# Side-chain swaps in a nanobody against a Blautia CysB-like protein

## The starting design

The starting design was a 119-residue nanobody (VHH), modelled with its CDR1 and CDR3 loops against a loop-rich patch of a CysB-like transcriptional regulator from Blautia. All structures and binding effects described here were computed, and none was measured.

Target sequence: MISLKKDEYKAVLPVDHPLAEKKLLDYEDLNDQSFLLLEHGGKTEVSELLEKNHAHPNIRFTTWEDYAIMSMVERGLGVGVLPDMILRRIPYQIAIRSFRNPYFREIGLVMKDRTKLTPATRKFIEYLTINERLERL

Starting nanobody sequence: EVKLVESGGGLVQPGGSLRLSCAASGFFIGMFNMGWYRQTPGKQRDLVADITSGGKTNYGDSVKGRFTISRDNTKNTVYLQMNSLKPEDTAVYYCARKRARNYYKVSYWGQGTQVTVSS

Here is the predicted structure of the unmutated complex.
Amino acid sequence: MISLKKDEYKAVLPVDHPLAEKKLLDYEDLNDQSFLLLEHGGKTEVSELLEKNHAHPNIRFTTWEDYAIMSMVERGLGVGVLPDMILRRIPYQIAIRSFRNPYFREIGLVMKDRTKLTPATRKFIEYLTINERLERL
Amino acid sequence: EVKLVESGGGLVQPGGSLRLSCAASGFFIGMFNMGWYRQTPGKQRDLVADITSGGKTNYGDSVKGRFTISRDNTKNTVYLQMNSLKPEDTAVYYCARKRARNYYKVSYWGQGTQVTVSS
């Protein structure tokens, strides 16, 4: 894995959910809430977030589609946790809140075999790698 | 789609009772503050009663002691038990999904049900 950036996990809530009145959430705030879990088949980063922070929501729905979670949150079917990057410029009217103790994922490139990259993909990786090094200054 | 459907309105004599129901679909009522409002012609909708997601209730002064708001999360339904009804209780009653801290603002309204108290 080539690590490019860290991305913060945020809570997503209906805009009229009582928890949306808080500026920052604690993970205990998720306890017993109707929860929409982002899952990519098996153990996920959100499942790890819940375990490591001792949060015990009532998981009502799981999906690998982030837009489905945002749509369901907008309607009031639950709360969720999504990465900040996918929450930029969204068409859904939802409340987004940081946790007091932030939890992060690393954004990077995952590949099985670098020797099988296409020429276009190889140039893209080189571009990102060069820009990452320049940004460390 | 978020939807609120009121039922149980009608004509009743003074001193009588009615029970209003608000069936919700498209969301879980237990997550939200819910309320009952009423409106007479030419006036704004007034808060009758509300219930927080945590179960705390609040009532308008004119109905306190006579009306009881409740909910059944398993039926996704909010109720208003109205006892000792008076002619001044005559109005269209609306179920509402409220904003968390702004009780004066409502996110979704029902269609309303008429209650008429006539001697």

Residues are numbered sequentially along each chain, without an antibody numbering scheme.

In CDR1, Phe27 lay against target Gly76, while Phe28 made a backbone hydrogen bond to that glycine and rested on target Arg60 and Leu77. Binder Met31 covered target Pro14, His17, Gly76 and Gly78, and binder Phe32 met target Pro14, Asp16 and Gly76. Framework Val2 touched target Arg75.

In CDR3, Arg97 formed a salt bridge with target Asp16 and a hydrogen bond to the backbone of target Arg75. The same aspartate contacted binder Arg99 and hydrogen-bonded to binder Ser107. Binder Ala100 sat against target Pro18 and Glu21, and binder Arg101 held that glutamate through a salt bridge and a backbone hydrogen bond.

Each mutant was built from and compared with the incumbent, the best design up to that point. All swaps were in the binder.

## Phe32 to Leu and Arg97 to Glu

Swapping Phe32 to Leu and Arg97 to Glu was computed to be strongly unfavorable. The mutant could not be placed reliably on the target. Glutamate would be expected to repel target Asp16, and leucine lacked the ring that had met target Pro14 and Gly76, but their effects could not be separated.

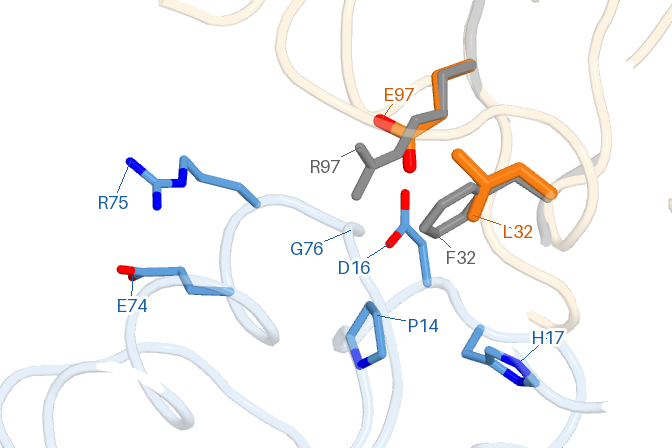
Phe32 to Leu and Arg97 to Glu are overlaid on the earlier pose near target Pro14, Asp16 and Arg75, with old side chains gray, new ones orange and target residues blue. Dashes in these pictures mark polar contacts in a single prediction; the text follows the consensus of the predictions, so the two can differ.

## Phe32 to Leu and Ser107 to Thr

Predicted binding was greatly reduced when Phe32 to Leu was paired with Ser107 to Thr. No dependable pose emerged. Threonine kept a hydroxyl, but its extra methyl may have crowded the hydrogen bond to target Asp16. Loss of the Phe32 ring was also a plausible cause, and neither swap was tested alone.

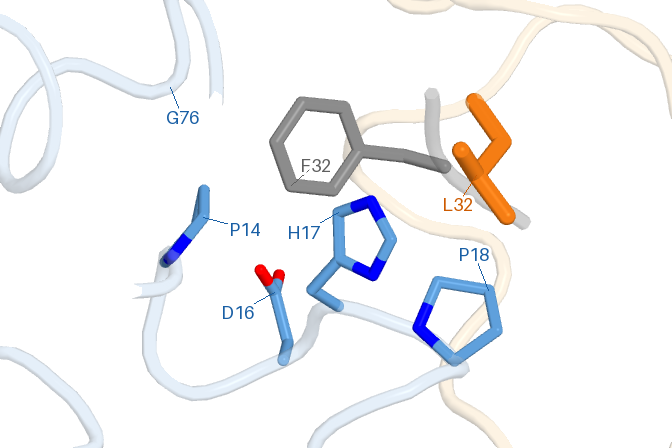
Phe32 to Leu is shown beside target Pro14, Asp16, His17 and Gly76.

## Arg97 to His

Arg97 to His was predicted to be very harmful, and it left the binding mode unresolved. Histidine is shorter than arginine and mostly uncharged at neutral pH. It probably could not both pair with target Asp16 and reach the backbone of target Arg75.

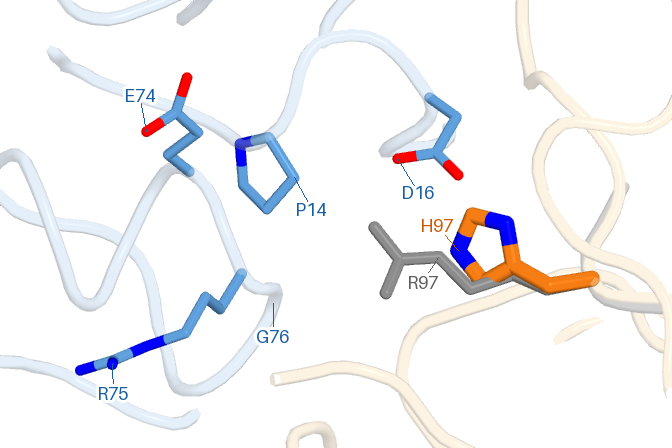
Arg97 to His is overlaid on the earlier pose near target Asp16, Glu74 and Arg75.

## Phe27 to Val

The Phe27 to Val mutant was predicted to bind far more weakly. The ring had lain on target Gly76, whereas the mutant had no trustworthy placement. Glycine leaves its backbone open to a flat side chain, and a short, branched valine may have covered that surface poorly.

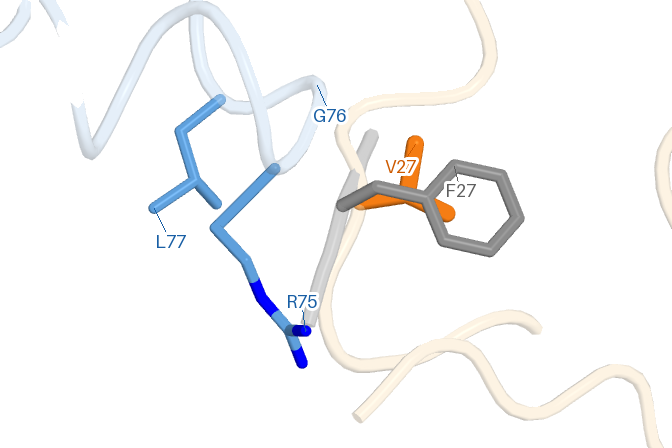
Phe27 to Val is shown with target Arg75, Gly76 and Leu77.

## Ser53 to Phe

In CDR2, Ser53 to Phe was predicted to destabilize the complex severely. Serine had only grazed target Pro18, and with phenylalanine the nanobody had no well-defined position. This edge of the interface may have lacked room for a large ring.

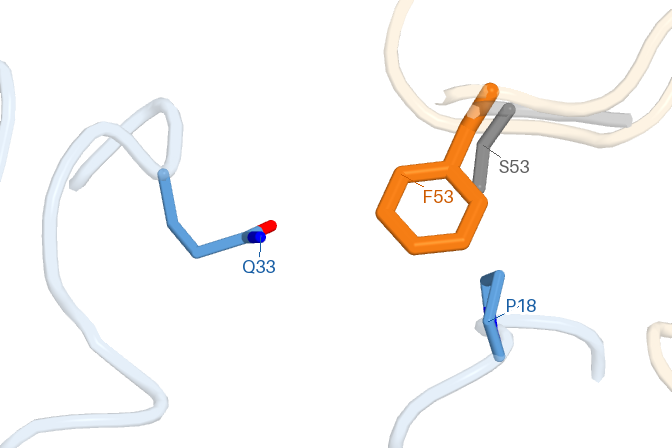
Ser53 to Phe is shown near target Pro18 and Gln33.

## Ala100 to Gly and Arg101 to Ser

With Ala100 to Gly and Arg101 to Ser, predicted binding was improved, and this mutant replaced the starting design as the incumbent. Alanine had rested on target Pro18 and Glu21, while glycine only brushed target Asp16 and Glu21. Serine kept the backbone hydrogen bond to Glu21 and made a further hydrogen bond in place of the salt bridge. Binder Met31 also gained contact with target Ser34. A smaller, more flexible CDR3 tip may have let the nanobody seat better, although neither swap could be credited individually.

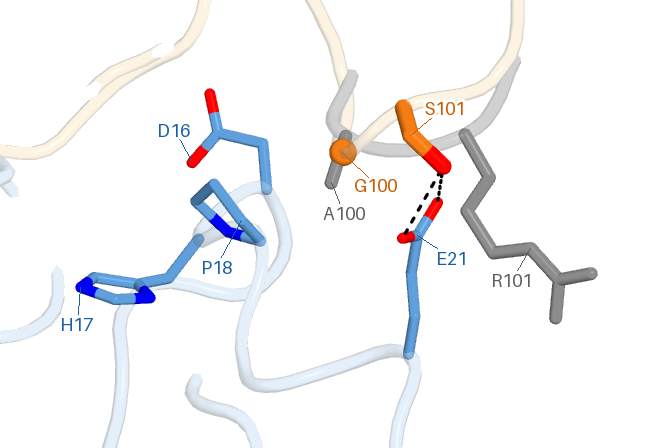
Ala100 to Gly and Arg101 to Ser are shown with target Asp16, Pro18 and Glu21.

## Met31 to Leu and Arg99 to Lys

Together, Met31 to Leu and Arg99 to Lys left predicted binding essentially unchanged, and they were not kept. Leucine touched the same target residues as methionine in the incumbent: His17, Ser34, Gly76, Leu77 and Gly78. Lysine lay against target Asp16 as arginine had. The pair was presumably tolerated because it preserved hydrophobic bulk at one position and a long, positive side chain at the other.

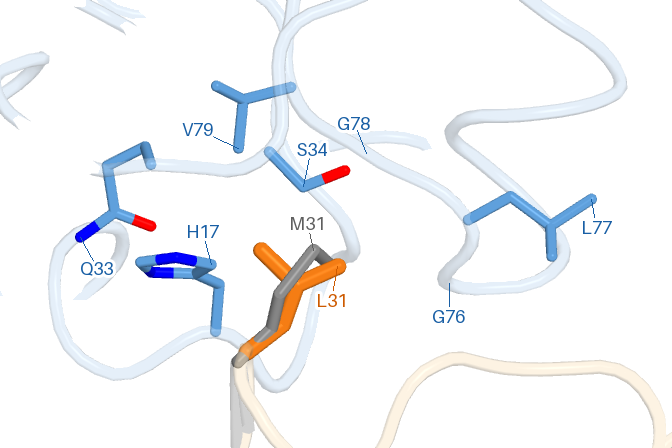
Met31 to Leu is shown among target His17, Ser34, Gly76, Leu77 and Gly78.

## Ser101 to Asn

Ser101 to Asn was predicted to be harmless but offered no gain, so serine stayed. Asparagine retained the hydrogen bonding to target Glu21 and added some packing against it. That extra contact apparently counted for little.

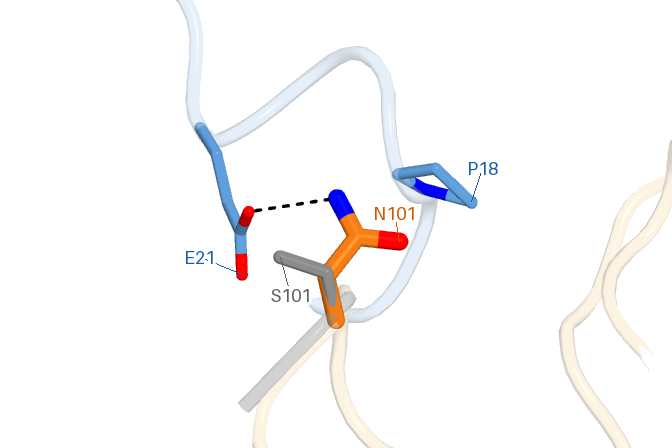
Ser101 to Asn is shown next to target Pro18 and Glu21.

## Phe27 to Asn

The swap of Phe27 to Asn was computed to be unfavorable. Asparagine still touched target Gly76, but binder Arg97 lost its hydrogen bond to the backbone of target Arg75. This suggested that the ring supported the neighboring geometry in a way that a small polar side chain could not.

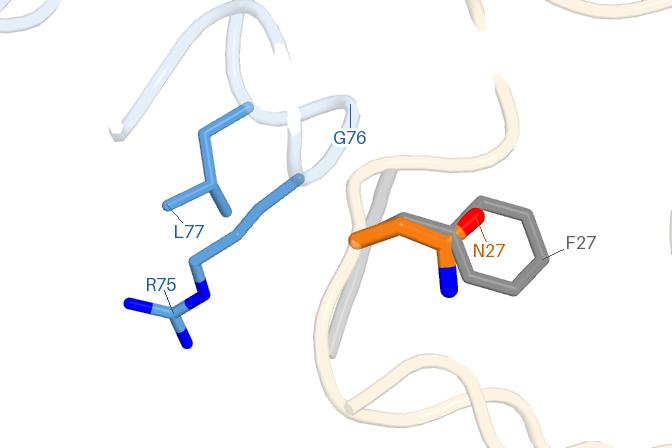
Phe27 to Asn is shown against target Arg75, Gly76 and Leu77.

## Tyr108 to Asn

Tyr108 to Asn, at the end of CDR3, reduced predicted binding. Tyrosine had made only glancing contact with target Asp16, and asparagine made no consistent target contact. So small a difference hardly explained the result, though the ring may have helped brace the loop.

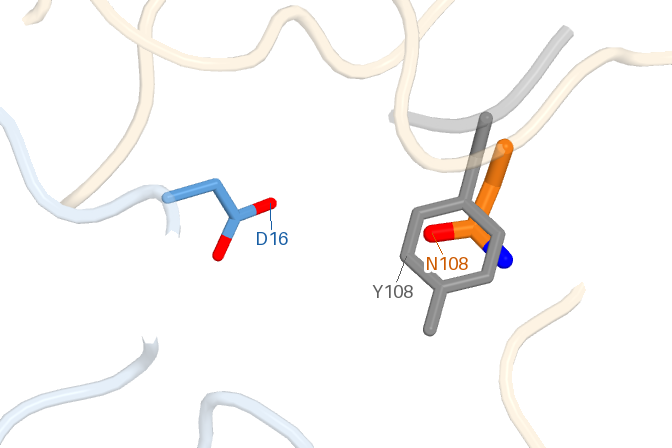
Tyr108 to Asn is shown with target Asp16.

## Phe27 to Tyr and Asn33 to Ser

A mutant carrying Phe27 to Tyr and Asn33 to Ser was predicted to bind more weakly than the incumbent. Tyrosine maintained the contact with target Gly76, while serine gave up the light touch of Asn33 on target Pro18. The contacts did not reveal whether the added hydroxyl at position 27, the shorter side chain at 33, or both were responsible.

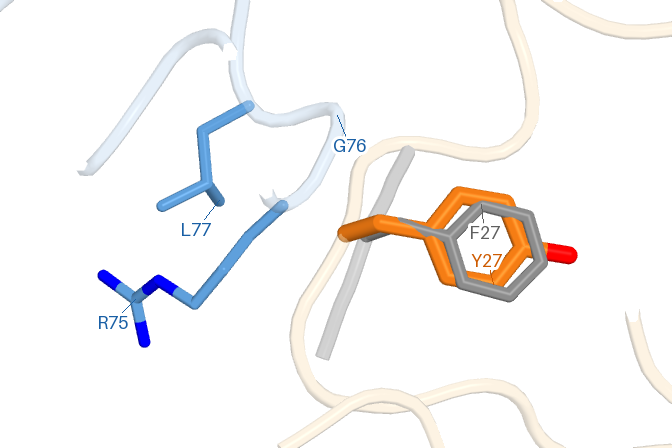
Phe27 to Tyr is shown beside target Arg75, Gly76 and Leu77.

## Phe28 to His and Tyr108 to Arg

Combining Phe28 to His with Tyr108 to Arg was predicted to be harmful. Histidine preserved the backbone hydrogen bond to target Gly76 and the contact with target Leu77, but no longer lay against target Arg60. Arginine lost the tyrosine's marginal contact with target Asp16. The smaller, more polar ring may have packed less well, but replacing Tyr108 had already been unfavorable alone, so either swap could have contributed.

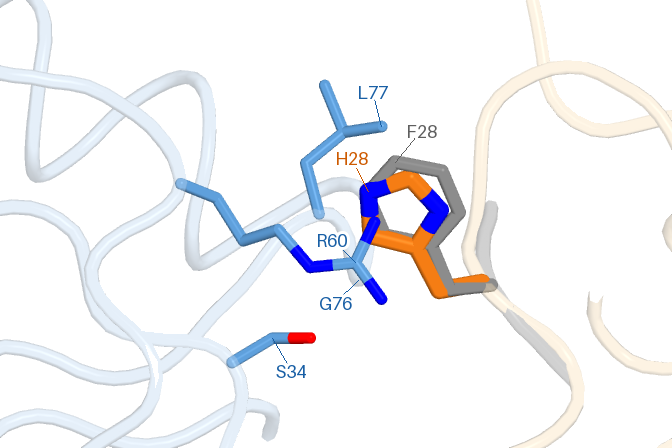
Phe28 to His is shown with target Ser34, Arg60, Gly76 and Leu77.

## Ser101 to Ala

Predicted binding was about the same after Ser101 to Ala, and the incumbent stood. Alanine lost the side-chain hydrogen bond to target Glu21 but retained the backbone one. Since serine, asparagine and alanine fared alike, the backbone probably supplied the useful interaction here.

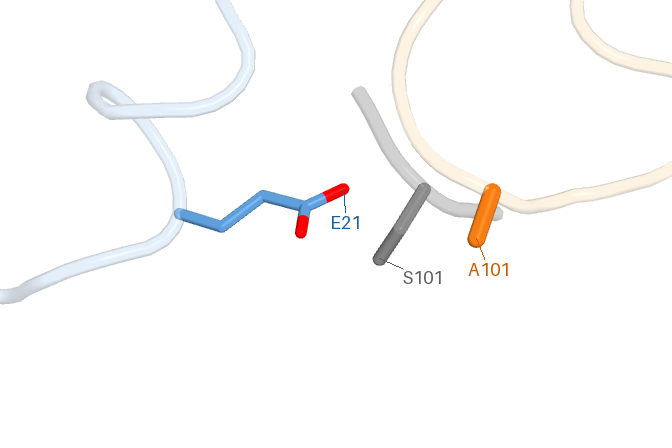
Ser101 to Ala is shown next to target Glu21.

## Phe32 to Tyr

Phe32 to Tyr was computed to be highly unfavorable. In the incumbent, phenylalanine sat among target Pro14, Asp16, His17 and Gly76, but the mutant gave no reliable complex. Tyrosine adds only a hydroxyl, which suggested a site too snug for it or unable to satisfy a buried polar group.

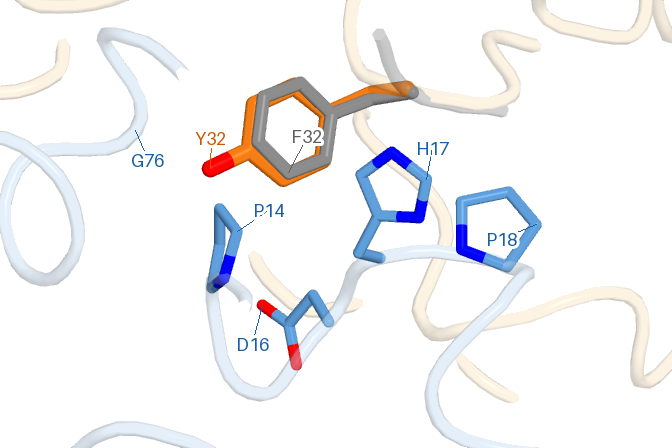
Phe32 to Tyr is shown among target Pro14, Asp16, His17 and Gly76.

## Arg97 to Asp

Changing Arg97 to Asp was predicted to destabilize the complex greatly, and no credible pose remained. A short acidic side chain would face the like charge of target Asp16 and could not donate arginine's hydrogen bond to the target Arg75 backbone. Along with the histidine and glutamate mutants, this pointed to a need for both reach and positive charge.

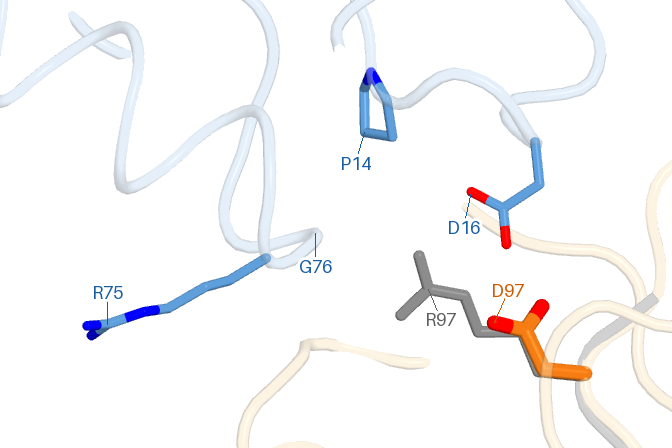
Arg97 to Asp is overlaid on the earlier pose near target Pro14, Asp16 and Arg75.

## Arg99 to Tyr and Tyr104 to Asp

Arg99 to Tyr with Tyr104 to Asp sharply reduced predicted binding. Arginine had leaned on target Asp16, Tyr104 had made no lasting target contact, and the mutant's placement was uncertain. Both swaps made CDR3 less positive, which may have suited the acidic patch poorly, but a change in loop shape was also possible.

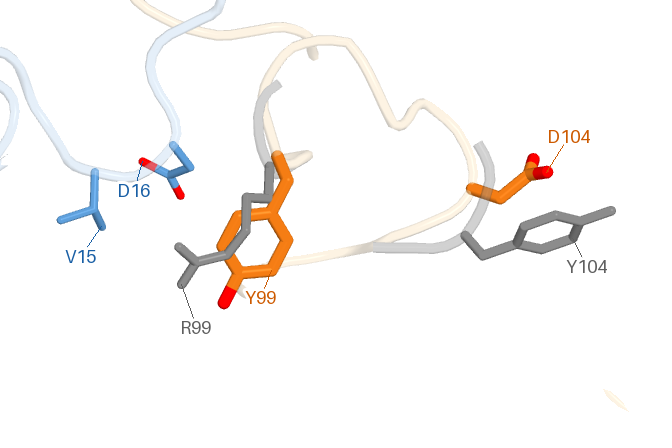
Arg99 to Tyr and Tyr104 to Asp are shown with target Val15 and Asp16.

## Lys98 to Ile

Lys98 to Ile was predicted to be helpful and was carried forward into a new incumbent. Both side chains only skimmed target Asp16, so direct contacts did not account for the gain. A beta-branched isoleucine may have steadied the backbone beside binder Arg97.

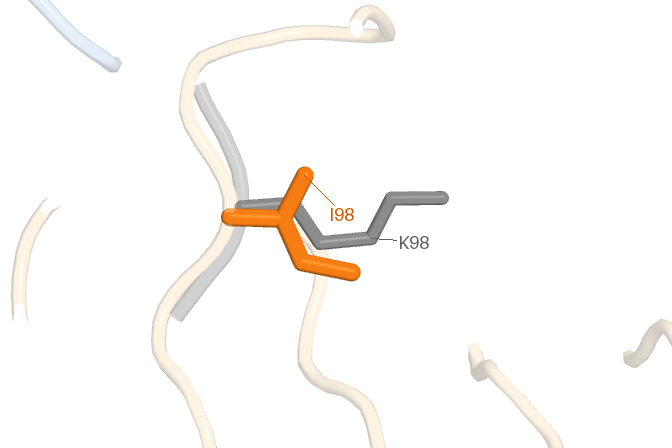
Lys98 to Ile is shown with no target residue close enough to be drawn.

## Tyr103 to Pro

The Tyr103 to Pro mutant was predicted to bind more tightly and became the incumbent. Neither residue made sustained contact with the target, and the only difference elsewhere was a lost contact between binder Met31 and target Pro14. The contacts therefore offered no explanation. Proline restricts the backbone and may have favored the bound shape of CDR3.

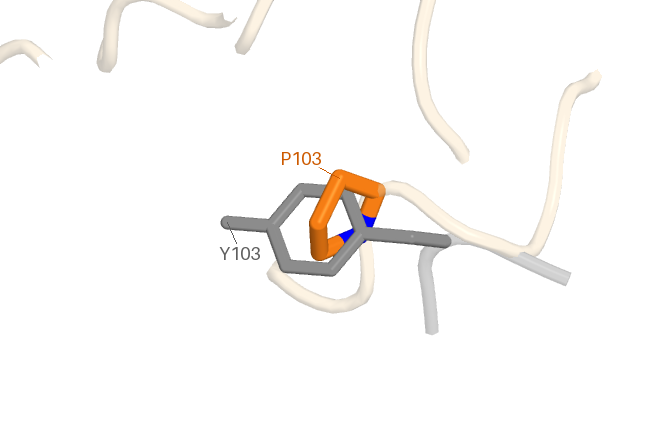
Tyr103 to Pro is shown without target residues, none being near enough to draw.

## The final design

The best design of the series carried Lys98 to Ile, Ala100 to Gly, Arg101 to Ser and Tyr103 to Pro, all in CDR3.

Final nanobody sequence: EVKLVESGGGLVQPGGSLRLSCAASGFFIGMFNMGWYRQTPGKQRDLVADITSGGKTNYGDSVKGRFTISRDNTKNTVYLQMNSLKPEDTAVYYCARIRGSNPYKVSYWGQGTQVTVSS

It was predicted to bind far more tightly than the starting design, and its interface was modelled with confidence. CDR1 still lay over target Gly76, and binder Arg97 still linked target Asp16 and Arg75. In this model, binder Gly100 also formed a hydrogen bond between its own backbone and that of target Asp16.

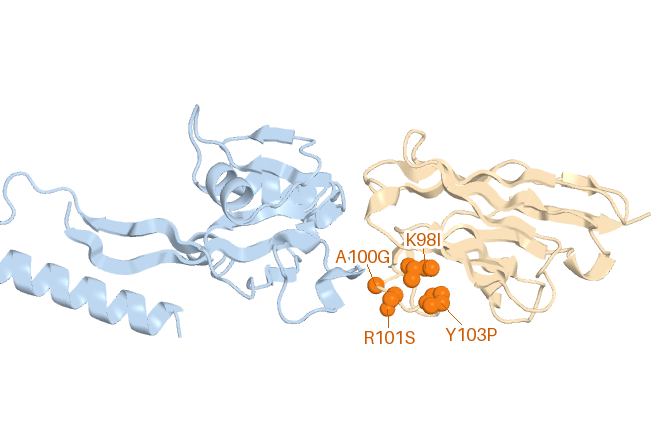
The whole final complex is shown with the target pale blue, the binder pale orange and the side chains that differ from the start as orange spheres.

## What this target wants from a binder

The predictions favored a binder that engaged the target loops around Asp16 and Gly76 together. Arginine at binder position 97 spanned them, and every mutant with histidine or an acid there fared far worse. In CDR1, the preferred side chains were phenylalanine at 27 and 32 and, on less direct evidence, at 28. Methionine or leucine served at 31.

Around target Asp16, the favored designs had arginine at binder position 99, where lysine was tolerated, and serine at 107. Target Glu21 appeared to need mainly a backbone hydrogen bond from position 101, which accepted serine, asparagine or alanine next to Gly100. Isoleucine at 98 and proline at 103 were favored despite little or no target contact, possibly through loop shape.

The predictions argued against a small side chain at binder position 27, a hydroxyl on the ring at 32, a bulky ring at 53, the loss of Tyr108, and probably added negative charge in CDR3.